Let's begin with a glutamate. It sits in a loop of our target, a branched-chain amino acid aminotransferase from Bacillales, and offers a binder a negative charge, a backbone to hydrogen-bond with and a short carbon chain to lean on.

Here is the target: MKFHLLGEKTKVEIDVLAREYPNSSDYWDGNWVISNVKVEIPGYYVDFNASLRTDDIRDFVNDLKSMNRYLTGKAILKNLESFIHFEGEMDKLGHIDWSGETCYPAGSGAVLTFEFVSNQSYLEDLIKELEDITYVYPVIGES

And here is our starting antibody Fv: VH: QVQLVQSGAEVKKPGSSVKVSCKASGGSFTQDWIHWVRQAPGQGLEWIGRIFPELDFINYNQKFKGRATITADKSTSTAYMELSSLRSEDTAVYYCARVYYEDGVLYNYWGQGTLVTVSS VL: QIQLTQSPSSLSASVGDRVTITCSASSSKGKLYWYQQKPGKAPKAWIYYASRLASGVPSRFSGSGSGTDYTLTISSLQPEDFATYYCQQKKDQLSTFGGGTKVEIK

Predicted complex (target, then binder):
């Protein structure tokens, strides 16, 4: 199941593929999801597999919903080992200024940093994609 | 019943490579993690890496980056670990382990171990 | 990268003694596991999620701790409990073992 961060000449695609431990009921093991990360920017292409967390995705979609409702604020998608760090902030004109970082292998590999701008019209589609993902991959258990 | 059967002991020269096999029987192979762990004589356990065979999703301990290669053959339910540029300190028992959950309970099963001896 | 420090590295105890082994992790976001290993044998999963016993593990074993500090306790040591115990932490696709604690007969 995929979601996208889109801008002019920038495409981030994250594909959530499976739970690492589909029969776990534990908050820690149960919330790892195997994912693929693709980034297309002028002159660069990224394609690697990563472990992400459903709680990080849930927090990201909650940030985005708040941003969409109040037309202000910041949304962050990150993971502990910094495979990815995506941060969007809505400005007073309704633009979302994104900064992105990928690191592969996690913690020790090559780092790609990039920036792009999107607008509120992309935000509703992103929220819908993430809501579909969180429905299939809900947060399991309590920390 | 889940079982992991590893290939036999090997004696290798420094600078060569070794490929250890781990054949799984019983249960699902493709949706379970296969881990590789080694133990040098008189030493503790050292994690090498893991594979999720259905997706060919692989993680390595940074210490083994560039030397270890973990693969799986889903058609034979067999995982492999290859270690290149062998040194005397790579002498160890190499284990595979299968890790999965059933009914909220964590299981892991270990192979019998494969002794790899690196000597000049 | 995760670092685990086990303490003590070895101990001598008598049958019936209460034994406590500690494991300190460099990261609080991982989960801690315990393994038992007897000489010449593969390790066995013993405790997962810091406190849950694996199948077939006697109730005299318990695990506790959170964050960075964890313990394995044997309430009344039995002859079959003489082994080496390892902690392990998993975090973000990486796994690390502690150095082990050897429990020997006194």
């Amino acid at each position: 199941m995929k979601f996208h961060l889109l801008g002019e000449k920038t495409k981030v695609e994250i594909d959530v593929l499976a739970r690492e431990y589909p029969n776990s009921s534990d908050y820690w093991d149960g919330n790892w999801v195997i994912s693929n990360v693709k980034v297309e920017i002028p002159g660069y292409y990224v394609d690697f597999n990563a472990s992400l967390r459903t709680d990080d995705i849930r927090d990201f979609v909650n940030d985005l919903k708040s941003m969409n409702r109040y037309l202000t604020g910041k949304a962050i998608l990150k993971n502990l080992e910094s495979f990815i760090h995506f941060e969007g902030e809505m400005d007073k004109l309704g633009h979302i200024d994104w900064s992105g970082e990928t690191c592969y292998p996690a913690g020790s590999g090559a780092v790609l940093t990039f920036e792009f701008v999107s607008n509120q019209s992309y935000l509703e589609d992103l929220i819908k994609e993430l809501e579909d993902i969180t429905y299939v991959y809900p947060v399991i258990g309590e920390s | 019943q889940v079982q992991l059967v590893q290939s036999g002991a090997e004696v290798k020269k420094p600078g060569s490579s070794v490929k250890v096999s781990c054949k799984a029987s019983g249960g699902s192979f493709t949706q379970d993690w296969i881990h590789w762990v080694r133990q040098a004589p008189g030493q503790g356990l050292e994690w090498i890496g893991r594979i999720f065979p259905e997706l060919d999703f692989i993680n390595y301990n940074q210490k083994f980056k560039g030397r270890a290669t973990i693969t799986a053959d889903k058609s034979t339910s067999t995982a492999y670990m290859e270690l290149s540029s062998l040194r005397s300190e790579d002498t160890a028992v190499y284990y595979c382990a299968r890790v999965y959950y059933e009914d909220g309970v964590l299981y892991n099963y270990w192979g019998q171990g494969t002794l790899v001896t690196v000597s000049s | 990268q995760i670092q685990l420090t086990q303490s003590p590295s070895s101990l001598s105890a008598s049958v019936g003694d209460r034994v406590t082994i500690t494991c300190s992790a460099s990261s609080s976001k991982g989960k801690l596991y315990w393994y038992q290993q007897k000489p010449g044998k593969a390790p066995k999963a013993w405790i997962y999620y810091a406190s849950r016993l694996a199948s077939g593990v006697p109730s005299r074993f318990s695990g506790s701790g959170s964050g960075t500090d964890y313990t394995l306790t044997i309430s009344s040591l039995q002859p079959e409990d003489f082994a080496t115990y390892y902690c392990q932490q998993k975090k973000d696709q990486l796994s690390t073992f502690g150095g082990g604690t050897k429990v020997e007969i006194k």

Every structure and outcome here is predicted, and none comes from measurement. Binder residues carry VH or VL, and unmarked ones are the target's. Numbering runs sequentially along each chain, not by an antibody scheme.

## Design 1: VH F57L

VH F57, in CDR-H2, rests against I34, N49 and A50. With leucine there, the design is predicted to bind more weakly than the start, which remains the running best. No reliable pose emerges, but leucine probably covers this patch less well than a ring.

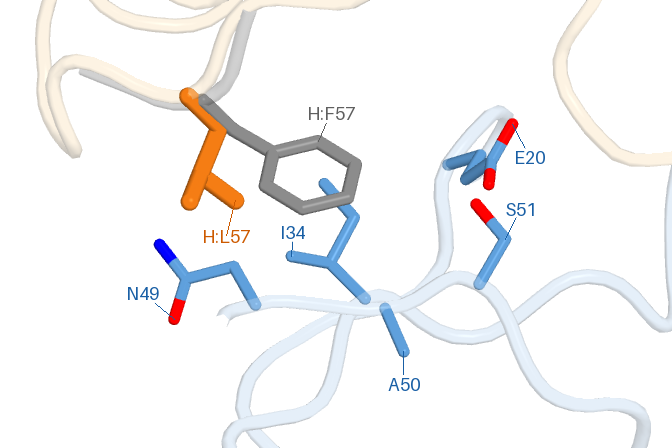
VH F57L overlaid on the earlier pose near I34, N49 and A50, with the old side chain gray, the new orange and target residues blue. Dashes in these pictures mark polar contacts in a single prediction; some don't hold up in repeat predictions, and the text doesn't count them.

## Design 2: VH F57L, VL K29E

Now pair that leucine with a charge reversal at VL K29, which grazes L80. Predicted binding is much weaker, and the pose is uncertain. The glutamate seems to add a penalty that so faint a contact hardly explains.

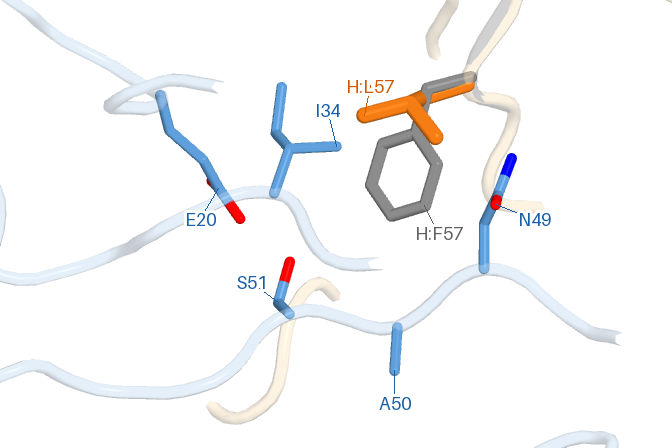
VH F57L overlaid on the earlier pose, beside I34, N49 and A50.

## Design 3: VH W33M, VH F57L

Here the leucine comes with methionine in place of VH W33, which touches E20, Y21 and I34 and hydrogen-bonds to the backbone of E20, our opening glutamate. This design is predicted to bind far more weakly. It cannot be placed reliably, but methionine offers neither tryptophan's broad face nor its ring NH.

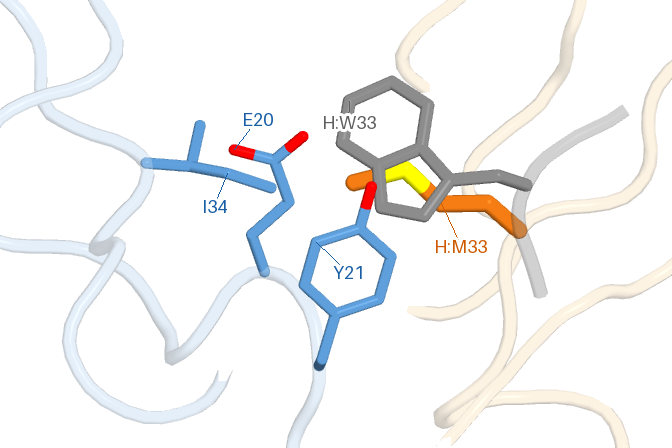
VH W33M with E20, Y21 and I34.

## Design 4: VH D103G

Turn to CDR-H3, where VH D103 makes no lasting target contact. With glycine, the design is predicted to bind more tightly and becomes the running best. Glycine only brushes N23, while contacts elsewhere come and go. Perhaps it frees the loop, or removes a charge unwelcome near an acidic surface.

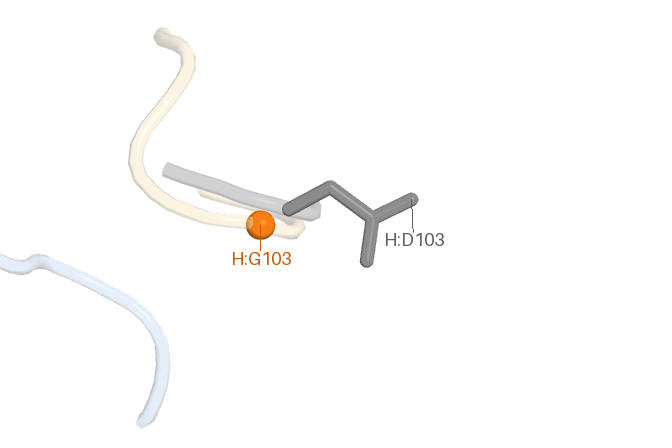
VH D103G, with no target residue near enough to draw.

## Design 5: VH F52Y, VH F57L

VH F52, lying against A18 and I34, gains a hydroxyl, while VH F57, against I34 and N49, becomes leucine. The prediction is much weaker binding. With no trustworthy pose, and the leucine already suspect, we cannot judge the tyrosine separately.

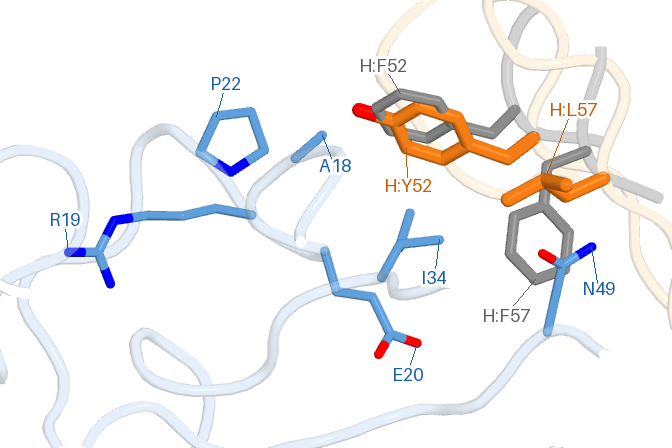
VH F52Y and VH F57L near A18, I34 and N49.

## Design 6: VH F57Y, VL D92N

This time the ring touching I34 and N49, VH F57, becomes tyrosine. VL D92, which touches A106 and sits near the like charge of E81, becomes asparagine. The pair is predicted to bind far more tightly, and we carry both forward.

Tyrosine keeps those ring contacts, adds L17 and S35, and hydrogen-bonds to the backbones of S35 and A50. Asparagine retains a backbone hydrogen bond to E81 and settles against E81, F83 and A106. New hydrogen bonds and relieved repulsion may both contribute.

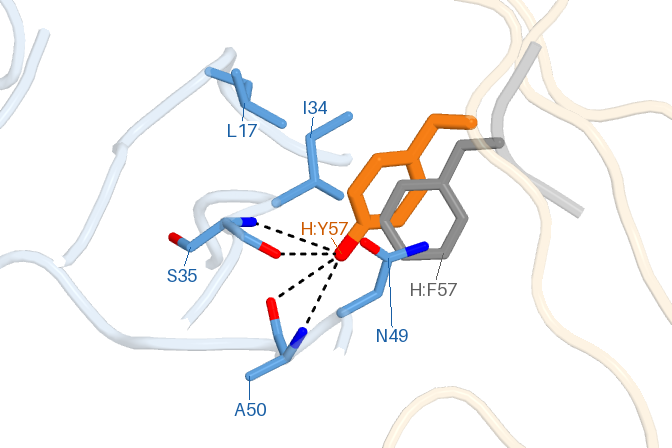
VH F57Y among L17, I34, S35, N49 and A50.

## Design 7: VH R50Y

VH R50 forms a salt bridge with E20. Put tyrosine there, and modelled binding weakens sharply. The pose is unresolved, but a neutral ring presumably leaves E20 without its charged partner.

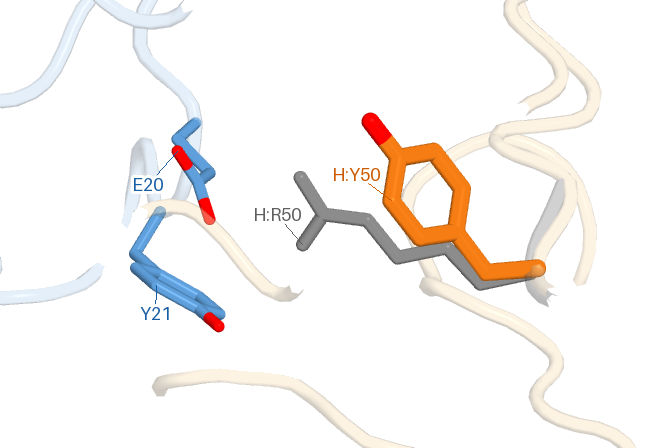
VH R50Y overlaid on the earlier pose, with E20 and Y21.

## Design 8: VH Y57L

What about leucine in place of VH Y57, with its hydrogen bonds to S35 and A50? The design is predicted to bind much more weakly. Leucine reaches only I34 and N49 and makes neither bond, suggesting that this patch suits a ring with a polar tip.

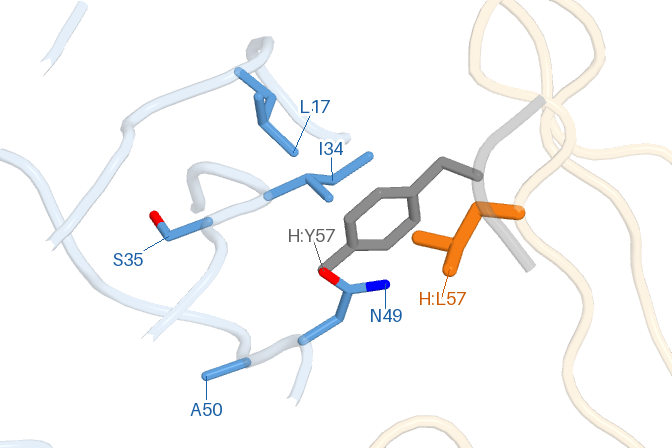
VH Y57L among L17, I34, S35, N49 and A50.

## Design 9: VL K90I

In CDR-L3, VL K90 just skims Y21. Changing it to isoleucine weakens predicted binding. Isoleucine finds no stable contact, although VL K31 picks up W32. The contacts explain little; losing a positive charge near an acidic site may matter.

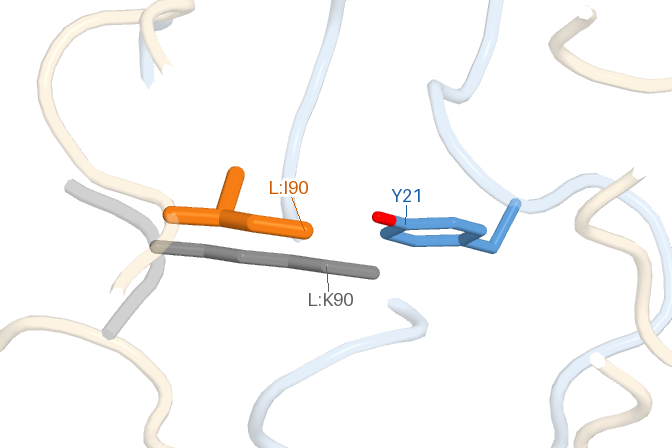
VL K90I beside Y21.

## Design 10: VH Y101K

VH Y101 lies along Y21, N23, S24 and D29, hydrogen-bonding to the last. The lysine version is predicted to bind far more weakly and has no dependable pose. Apparently a positive charge cannot stand in for the ring, even beside an aspartate.

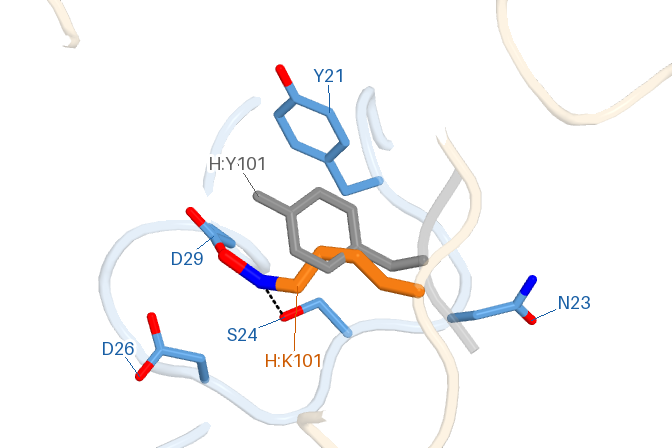
VH Y101K with Y21, N23, S24, D26 and D29.

## Design 11: VH G104N

VH G104, in glancing contact with N23 and S25, becomes asparagine. Tighter binding is predicted, giving us a new running best. Asparagine hydrogen-bonds to S25 and the backbone of D26, while VH G103 now pairs backbone to backbone with N23 and S25. The amide plausibly helps fasten the two loops together.

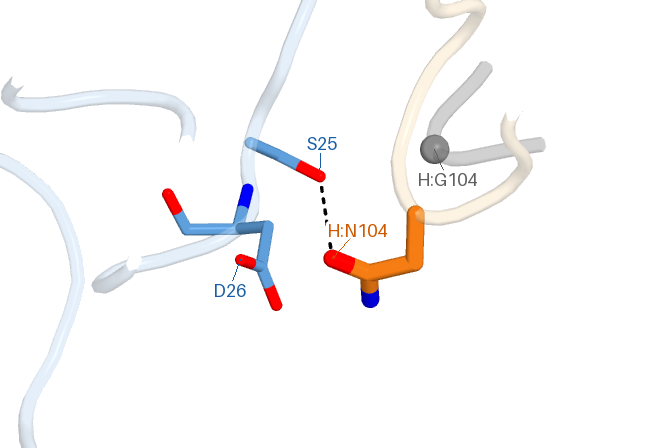
VH G104N beside S25 and D26.

## Design 12: VH G103D, VL N92D

Two aspartates return, replacing VH G103, bonded to N23 and S25, and VL N92, against E81, F83 and A106. The result is predicted to bind more weakly. VH D103 loses hold of the target, and VL D92 shifts toward W32 and S51 while still touching E81. Lost backbone bonds and added negative charge could each be responsible.

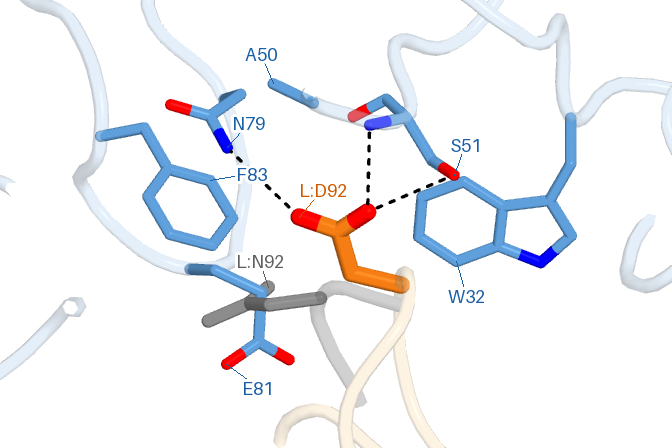
VL N92D near W32, S51, E81 and F83, with the old binder overlaid on the new pose.

## Design 13: VL K90I

We revisit isoleucine at VL K90, which still only grazes Y21 in the present running best. Again, computed binding is weaker. Isoleucine holds no contact, and a new salt bridge from VL K31 to E20 apparently does not compensate.

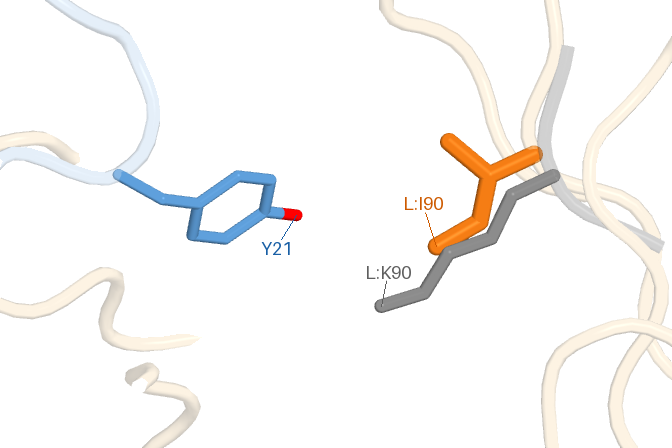
VL K90I next to Y21.

## Design 14: VL Y49F, VL Q93R

VL Y49, hydrogen-bonded to D29, loses its hydroxyl, and VL Q93, bonded to S51 and the backbone of A50, becomes arginine. Expected binding is far weaker, with no clear pose. A lost bond, crowding by arginine, or both could be the cause.

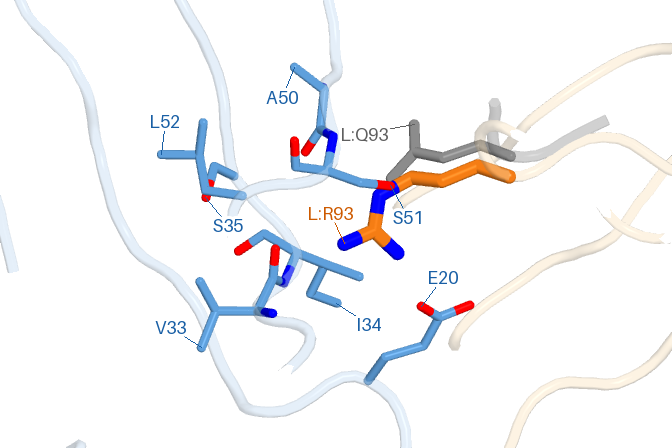
VL Q93R overlaid on the earlier pose, near E20, A50 and S51.

## Design 15: VH R50E, VH Y57Q

Glutamate replaces VH R50, the partner of E20, and glutamine replaces VH Y57 on the patch around I34. This design is predicted to bind much more weakly. We have no firm pose, but charge repulsion and the missing ring are both likely costs.

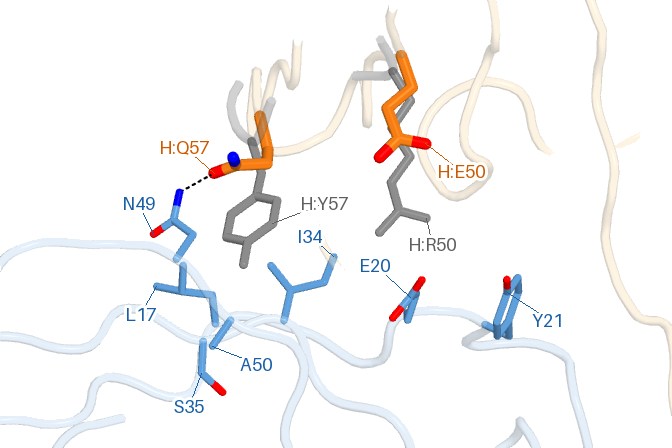
VH R50E and VH Y57Q with E20, I34, S35 and A50.

## Design 16: VH Q31I, VL N92Y

VH Q31, resting on P22, becomes isoleucine, and VL N92, against E81, F83 and A106, becomes tyrosine. The design is predicted to bind more tightly, so both changes stay. Isoleucine remains on P22, while tyrosine keeps the backbone hydrogen bond to E81 and covers E81, A106 and G107. Better nonpolar packing at either position could explain the gain.

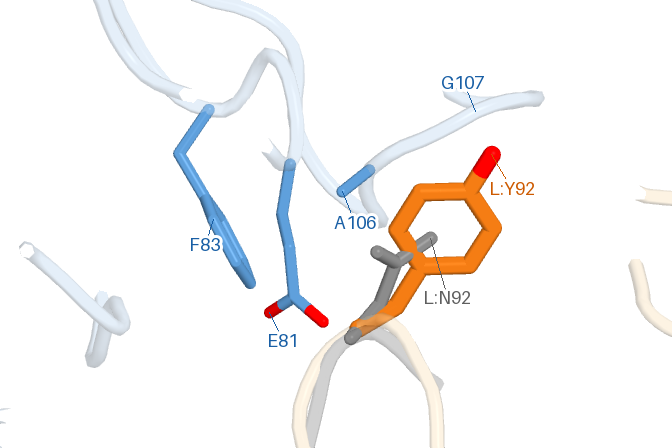
VL N92Y with E81, F83, A106 and G107.

## What this target wants

Design 16 is the best of the series, predicted to bind far more tightly than the start. It carries VH Q31I, VH F57Y, VH D103G, VH G104N and VL D92Y.

Here is its sequence: VH: QVQLVQSGAEVKKPGSSVKVSCKASGGSFTIDWIHWVRQAPGQGLEWIGRIFPELDYINYNQKFKGRATITADKSTSTAYMELSSLRSEDTAVYYCARVYYEGNVLYNYWGQGTLVTVSS VL: QIQLTQSPSSLSASVGDRVTITCSASSSKGKLYWYQQKPGKAPKAWIYYASRLASGVPSRFSGSGSGTDYTLTISSLQPEDFATYYCQQKKYQLSTFGGGTKVEIK

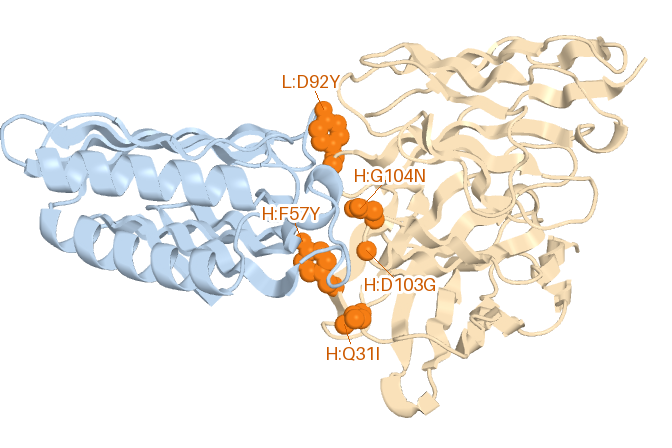
The final complex, with the target pale blue, the binder pale orange and side chains that differ from the start as orange spheres.

So what should you take away? The predictions favor positive partners for our glutamate: VH R50 and VL K90 both form salt bridges with E20 in the final model. Around them they favor aromatic rings, with VH W33 over E20 and Y21, VH Y101 reaching D29, and VH Y57 covering I34 while bonding to the target's backbone.

Along the loop from N23 to D26, they favor glycine at VH 103 and asparagine at VH 104. Nonpolar VH I31, neutral VL Y92 and the hydrogen-bonding VL Y49 and VL Q93 also fit, though the evidence comes only from paired changes.

They disfavor leucine at VH 57, giving up those rings or positive charges, and adding acidic side chains near this already acidic site.